# Fitting an antibody to a DUF1059 protein

An exposed loop of small residues offers a binder little to grip beyond its backbone. On this target, a DUF1059 domain-containing protein from unclassified Candidatus Rokubacteria, such a loop lies among hydrophobic and charged side chains, so an antibody has to suit several kinds of chemistry at once. All structures and binding effects described here were computed, and none was measured.

Target sequence: MADRRRARASLRSCTTRDAARRRGKEDVMGKVEMEKILRCAEVSGSACAFVARGKTLDEILQQAGKHATEVHKLQVTPELVEAVKKAVKEA

Starting antibody Fv: VH: QVQLVQSGAEVKKPGASVKVSCKASGYTFTKYNMNWVRQAPGQGLEWMGEIYLYIKSTYYDEKFQGRVTMTRDTSISTAYMELSRLRSDDTAVYYCARYGGYKRPEENYWGQGTTVTVSS VL: DIQMTQSPSFLSASVGDRVTITCRASQSVEAVLAWYQQKPEKAPKRLIYKGSSLQSGVPSRFSGSGSGTEFTLTISSLQPEDFATYYCQQSNSSPYTFGQGTKLEIK

Residues are numbered sequentially along each chain, without an antibody numbering scheme. Each trial mutated the working design, meaning the best so far, and was compared with it. The starting antibody could not be placed reliably on the target.

## Trial 1: Heavy-chain Tyr52

Aspartate in place of heavy-chain Tyr52, in CDR-H2, was inferior by the score. A short acid replaced an aromatic ring, but neither version had a trustworthy pose, so contacts could not explain the result.

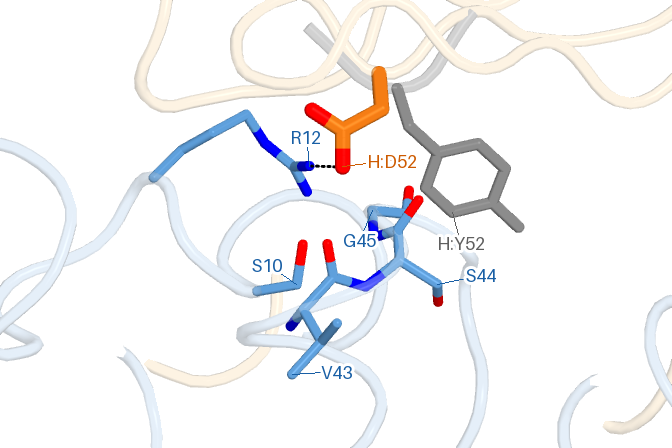
Aspartate in place of heavy-chain Tyr52 near target Val43, Ser44 and Gly45, with the old binder laid onto the new pose (old side chain gray, new one orange, target residues blue). The close-ups each come from a single predicted structure, whose polar contacts are dashed; the text goes by what most predictions agree on, which may be fewer bonds.

## Trial 2: Heavy-chain Tyr54

With isoleucine in place of heavy-chain Tyr54, predicted affinity rose sharply. The previously uncertain complex took on a defined arrangement, with this CDR-H2 isoleucine against the target's Val43. A compact hydrocarbon probably suited that helical valine better than a long ring with a polar tip. The mutation was kept.

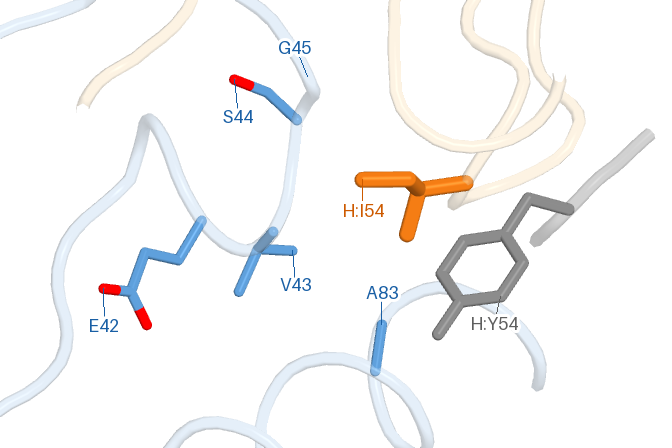
Isoleucine in place of heavy-chain Tyr54, with target Glu42, Val43, Ser44 and Ala83.

## Trial 3: Heavy-chain Tyr32 and light-chain Glu30

Leucine in place of heavy-chain Tyr32 and phenylalanine in place of light-chain Glu30 together came out far behind in the prediction. The CDR-H1 tyrosine had only grazed target Gly45, and the CDR-L1 glutamate had no consistent partner. Such sparse contacts did not explain why the pose became uncertain.

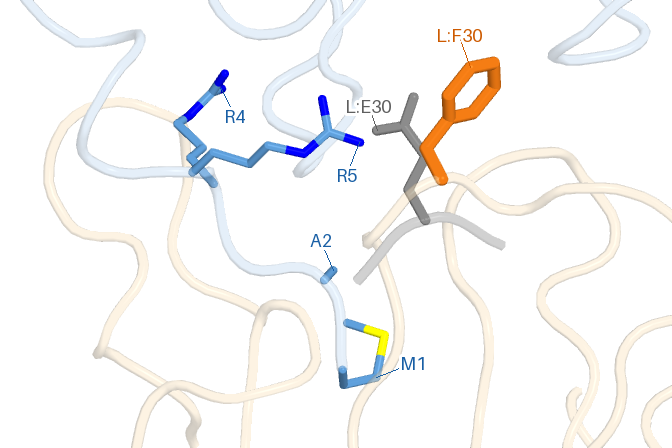
Phenylalanine in place of light-chain Glu30, with target Met1, Ala2, Arg4 and Arg5.

## Trial 4: Heavy-chain Tyr59

Tryptophan in place of heavy-chain Tyr59 made the modelled interaction much weaker. The CDR-H2 tyrosine had rested against target Lys73, whose long carbon chain can lie along an aromatic face. The variant had no reliable placement, perhaps because the larger ring did not fit.

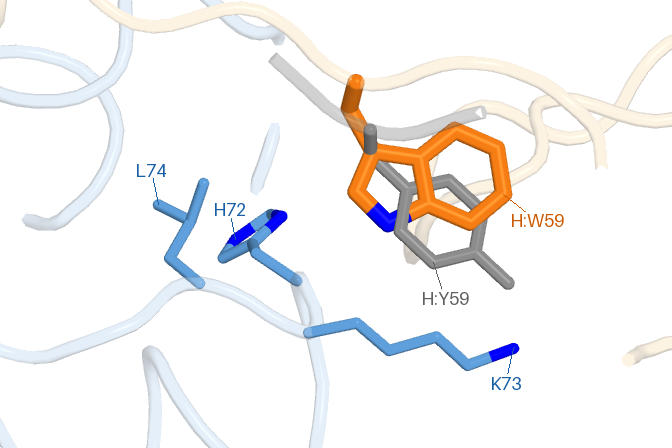
Tryptophan in place of heavy-chain Tyr59, with target His72, Lys73 and Leu74.

## Trial 5: Heavy-chain Tyr52

Lysine in place of heavy-chain Tyr52 was computed to be highly unfavorable. In the working design, the tyrosine lay against the target's Ser44 and Leu74 and hydrogen-bonded to its His72. Lysine left the pose unresolved, suggesting that a flexible, charged chain could not stand in for a flat ring bearing a hydroxyl.

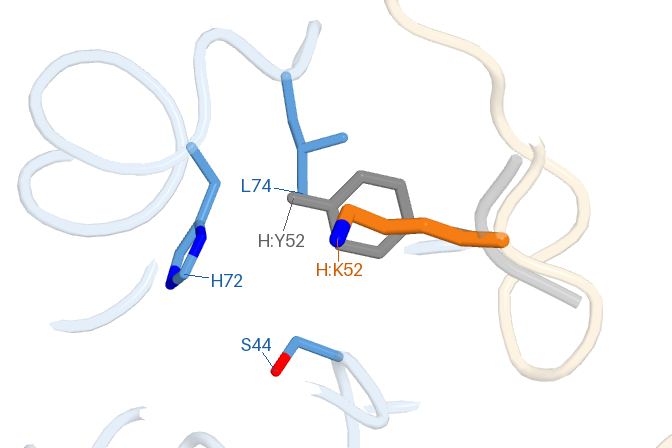
Lysine in place of heavy-chain Tyr52, with target Ser44, His72 and Leu74.

## Trial 6: Light-chain Ser93

Glutamate in place of light-chain Ser93, in CDR-L3, came out ahead in the prediction. It preserved serine's contact with target Val71 and added a salt bridge to target Lys73, so its reach and negative charge probably accounted for the gain.

Elsewhere, heavy-chain Asn33 gained a hydrogen bond to the backbone of target Ser44, while heavy-chain Tyr52 and Ser57 settled against target His72 and Leu74, respectively. The glutamate joined the working design.

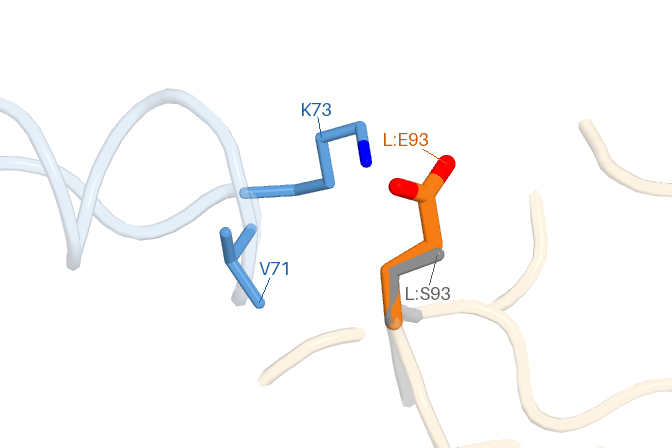
Glutamate in place of light-chain Ser93, with target Val71 and Lys73.

## Trial 7: Heavy-chain Gly101 and light-chain Ser94

With proline in place of heavy-chain Gly101 and asparagine in place of light-chain Ser94, predicted affinity fell steeply. The asparagine retained serine's hydrogen bonds and added packing against target Lys73. The CDR-H3 proline, like glycine, only brushed the target loop around Ser46, and heavy-chain Lys103 gained a salt bridge to target Glu42.

However, the backbone hydrogen bonds from heavy-chain Asn33 to target Gly45 and from heavy-chain Gly100 to target Ala47 disappeared, as did the packing of heavy-chain Tyr52 against target His72. Proline may have distorted the backbone pairing, though neither mutation was tested alone.

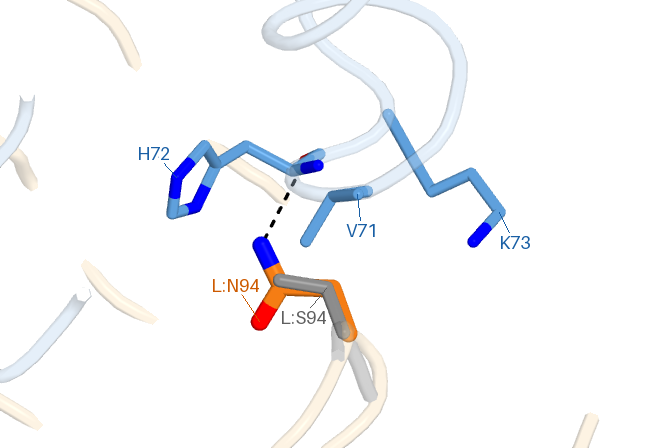
Asparagine in place of light-chain Ser94, with target Val71, His72 and Lys73.

## Trial 8: Heavy-chain Gly101

Aspartate in place of heavy-chain Gly101 weakened the modelled interaction. Glycine had skimmed target Ser46 and Ala47, and aspartate merely extended that faint contact to Gly45. The contacts offered no clear cause, although a charge without a partner may have been costly beside this neutral loop.

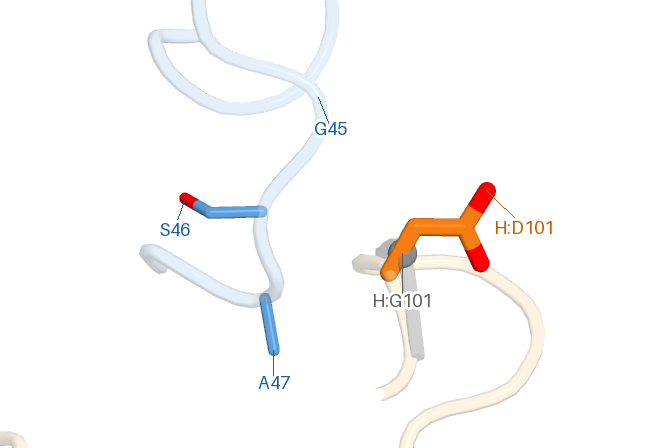
Aspartate in place of heavy-chain Gly101, with target Gly45, Ser46 and Ala47.

## Trial 9: Heavy-chain Ile55

Histidine in place of heavy-chain Ile55, in CDR-H2, was far inferior by the score. Isoleucine had nestled against target Val43 and Leu80. Histidine kept those partners, reached the target's Glu79 and Ala83, and hydrogen-bonded to its Val43 backbone.

The pose shifted, however, and despite further new contacts, heavy-chain Asn33 and Gly100 lost their backbone pairing with target Gly45 and Ala47. Accommodating a polar ring on this hydrophobic patch seemed to pull the loops out of alignment.

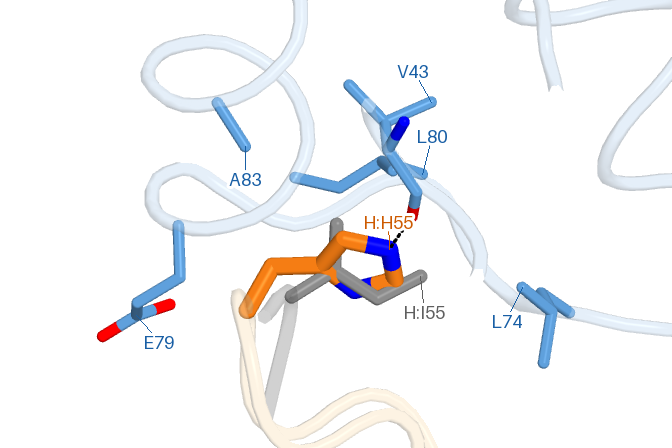
Histidine in place of heavy-chain Ile55, with target Val43, Glu79, Leu80 and Ala83.

## Trial 10: Heavy-chain Tyr99 and Gly101

Proline in place of heavy-chain Tyr99, combined with serine in place of heavy-chain Gly101, was computed to be favorable. The tyrosine had made no lasting contact, whereas proline sat against target Ser46. Serine, like glycine, stayed at the fringe of target Ser46 and Ala47.

Light-chain Tyr96 gained a hydrogen bond to target His72. In exchange, heavy-chain Asn33 and light-chain Ser94 lost hydrogen bonds to the backbones of target Ser44 and His72, and heavy-chain Tyr102 lost contact with target Ala41. The pair may have steadied CDR-H3 in a suitable shape, but their contributions could not be separated. Both were carried forward.

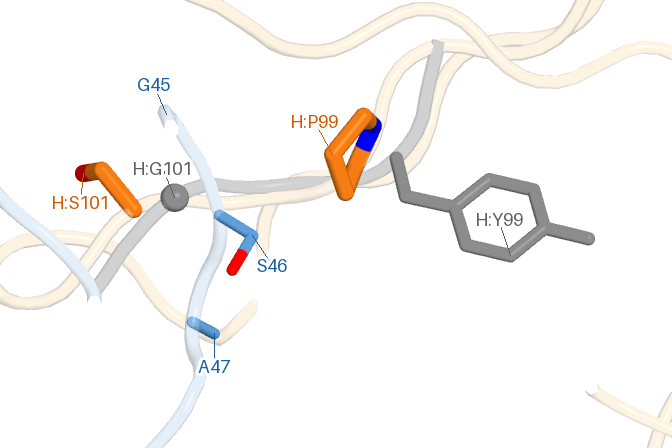
Proline in place of heavy-chain Tyr99 and serine in place of heavy-chain Gly101, with target Gly45, Ser46 and Ala47.

## Trial 11: Heavy-chain Ile55 and Gly100

Arginine in place of heavy-chain Ile55 and asparagine in place of heavy-chain Gly100 lowered predicted affinity greatly. The isoleucine had covered target Val43 and Leu80, and the glycine had paired with the backbone of target Ala47. No dependable pose remained. A charge on the hydrophobic patch, a side chain crowding the backbone pairing, or both could have been responsible.

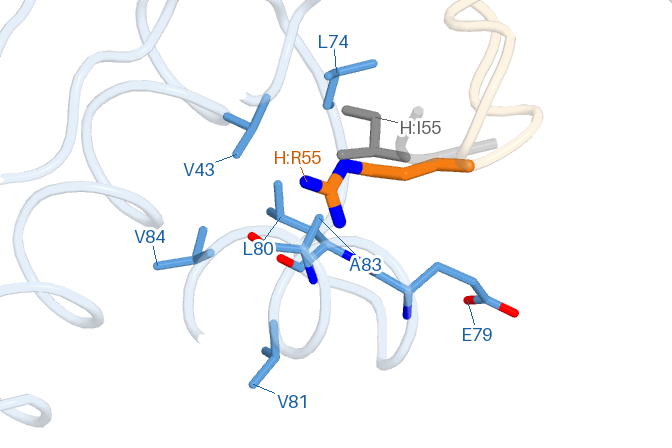
Arginine in place of heavy-chain Ile55, laid onto the earlier design's pose, with target Val43, Leu74, Glu79 and Leu80.

## Trial 12: Light-chain Glu93 and Ser94

With glycine in place of light-chain Glu93 and tyrosine in place of light-chain Ser94, the modelled interaction became much weaker. The glutamate had formed the salt bridge to target Lys73, while the serine's backbone had bonded to target Val71 and Lys73. The variant could not be positioned with confidence, plausibly because it removed the charge and added bulk where the chains approached closely.

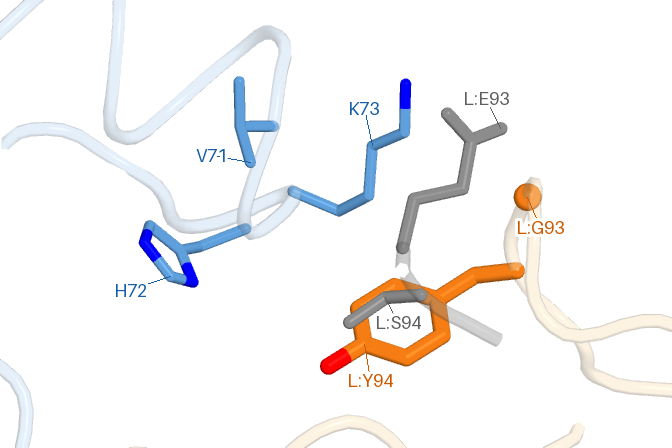
Glycine in place of light-chain Glu93 and tyrosine in place of light-chain Ser94, with target Val71, His72 and Lys73.

## Trial 13: Heavy-chain Tyr32 and Tyr52

Histidine in place of heavy-chain Tyr32, alongside leucine in place of heavy-chain Tyr52, finished far behind in the prediction. Histidine lost tyrosine's glancing contact with target Gly45. Leucine still met target Ser44 and Leu74, but neither touched nor hydrogen-bonded to His72.

The antibody shifted, and although heavy-chain Asn33 found new contacts, the backbone pairing with target Gly45 and Ala47 was lost. Hydrophobicity alone appeared insufficient at heavy-chain position 52, though the histidine may have contributed to the decline.

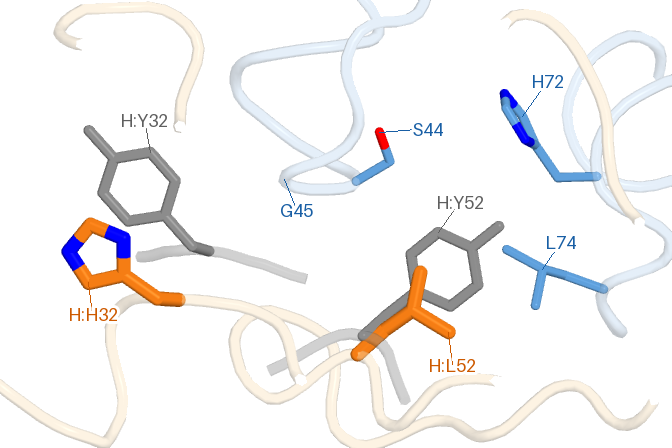
Histidine in place of heavy-chain Tyr32 and leucine in place of heavy-chain Tyr52, with target Ser44, Gly45, His72 and Leu74.

## Trial 14: Heavy-chain Asn33

Phenylalanine in place of heavy-chain Asn33, in CDR-H1, was computed to be strongly unfavorable. Asparagine had bonded backbone to backbone with target Gly45, and the variant had no convincing pose. Phenylalanine has the same backbone groups, so its bulky ring may have prevented the close approach that this bond needs.

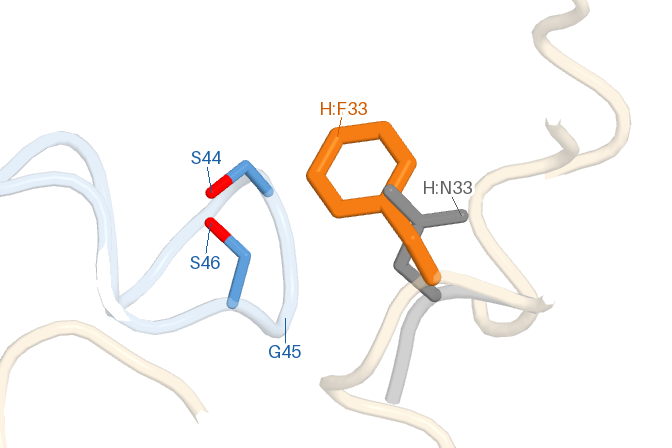
Phenylalanine in place of heavy-chain Asn33, laid onto the earlier design's pose, with target Ser44, Gly45 and Ser46.

## Trial 15: Heavy-chain Lys31 and Lys56

Arginine in place of heavy-chain Lys31 with serine in place of heavy-chain Lys56 proved greatly inferior by the score. The CDR-H1 lysine had scarcely reached target Gly45, while the CDR-H2 lysine had leaned on target Glu79. Losing a long, positive side chain beside that acid might explain why the pose became uncertain, but an effect of the arginine could not be excluded.

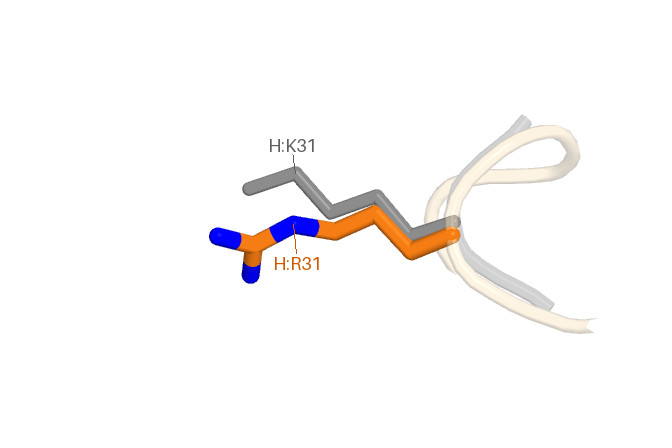
Arginine in place of heavy-chain Lys31, laid onto the earlier design's pose, with no target residue near enough to draw.

## Trial 16: Heavy-chain Tyr52 and Tyr102

With glutamine in place of heavy-chain Tyr52 and aspartate in place of heavy-chain Tyr102, predicted affinity dropped sharply. The former tyrosine had engaged target Ser44, His72 and Leu74. The latter, in CDR-H3, had lain against target Arg39, hydrogen-bonded to it and paired with the backbone of target Ser46. No reliable pose emerged, suggesting that smaller polar groups could not replace the ring packing, even with an acid available for the arginine.

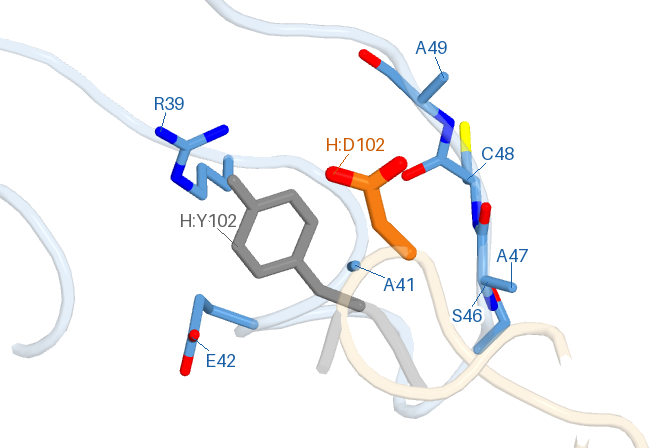
Aspartate in place of heavy-chain Tyr102, laid onto the earlier design's pose, with target Arg39, Ala41, Glu42 and Ser46.

## Trial 17: Heavy-chain Ser57 and Tyr102

Lysine in place of heavy-chain Ser57 and tryptophan in place of heavy-chain Tyr102 left the modelled interaction far weaker. The CDR-H2 serine had lightly touched target Leu74 and Thr77, and the tyrosine had held target Arg39. The variant's placement was uncertain. Tryptophan lacks tyrosine's hydroxyl and lysine needs more room than serine, so either could have disturbed the fit.

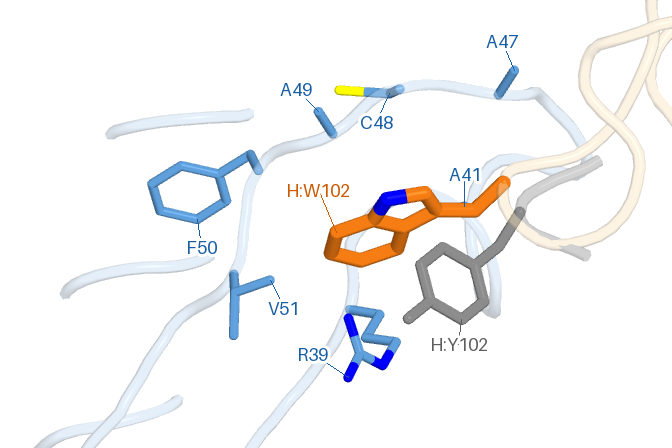
Tryptophan in place of heavy-chain Tyr102, laid onto the earlier design's pose, with target Arg39, Ala41 and Ala47.

## What this target wants from a binder

The best design came from trial 10. It combined heavy-chain Ile54, Pro99 and Ser101 with light-chain Glu93, had a confidently modelled interface, and came out far ahead of the start in the prediction.

Final sequence: VH: QVQLVQSGAEVKKPGASVKVSCKASGYTFTKYNMNWVRQAPGQGLEWMGEIYLIIKSTYYDEKFQGRVTMTRDTSISTAYMELSRLRSDDTAVYYCARPGSYKRPEENYWGQGTTVTVSS VL: DIQMTQSPSFLSASVGDRVTITCRASQSVEAVLAWYQQKPEKAPKRLIYKGSSLQSGVPSRFSGSGSGTEFTLTISSLQPEDFATYYCQQSNESPYTFGQGTKLEIK

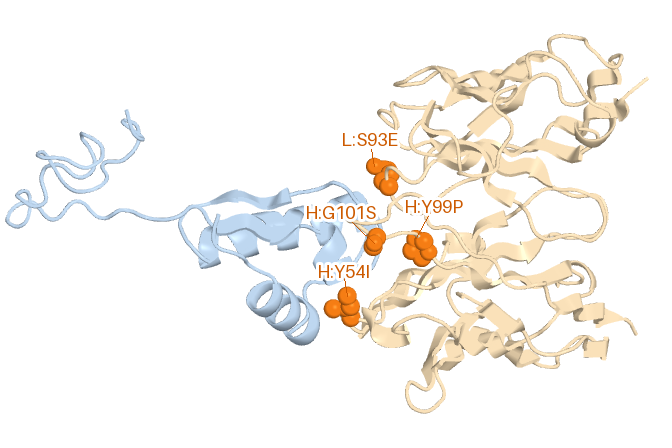
The whole final complex, with the target pale blue, the binder pale orange and side chains that differ from the start as orange spheres.

The predictions favored compact hydrophobic side chains at heavy-chain positions 54 and 55, over the target's Val43 and Leu80 patch. They favored tyrosines where packing met polar groups: heavy-chain Tyr52 at target His72, heavy-chain Tyr59 at target Lys73 and, judging only from paired mutations, heavy-chain Tyr102 at target Arg39. On the light chain, they preferred an acid at position 93 facing target Lys73, with Ser94 and Tyr96 engaging the same stretch of the target.

The predictions also favored close backbone pairing with the target's Gly45 to Ala47 loop, supplied by heavy-chain Asn33, Gly100 and Tyr102, with Pro99 packed alongside. They disfavored bulkier rings at heavy-chain positions 33 and 59, a charge at 52, histidine at 55 and aspartate at 101. Variants that gained contacts while losing backbone pairing with that loop consistently came out far behind in the prediction.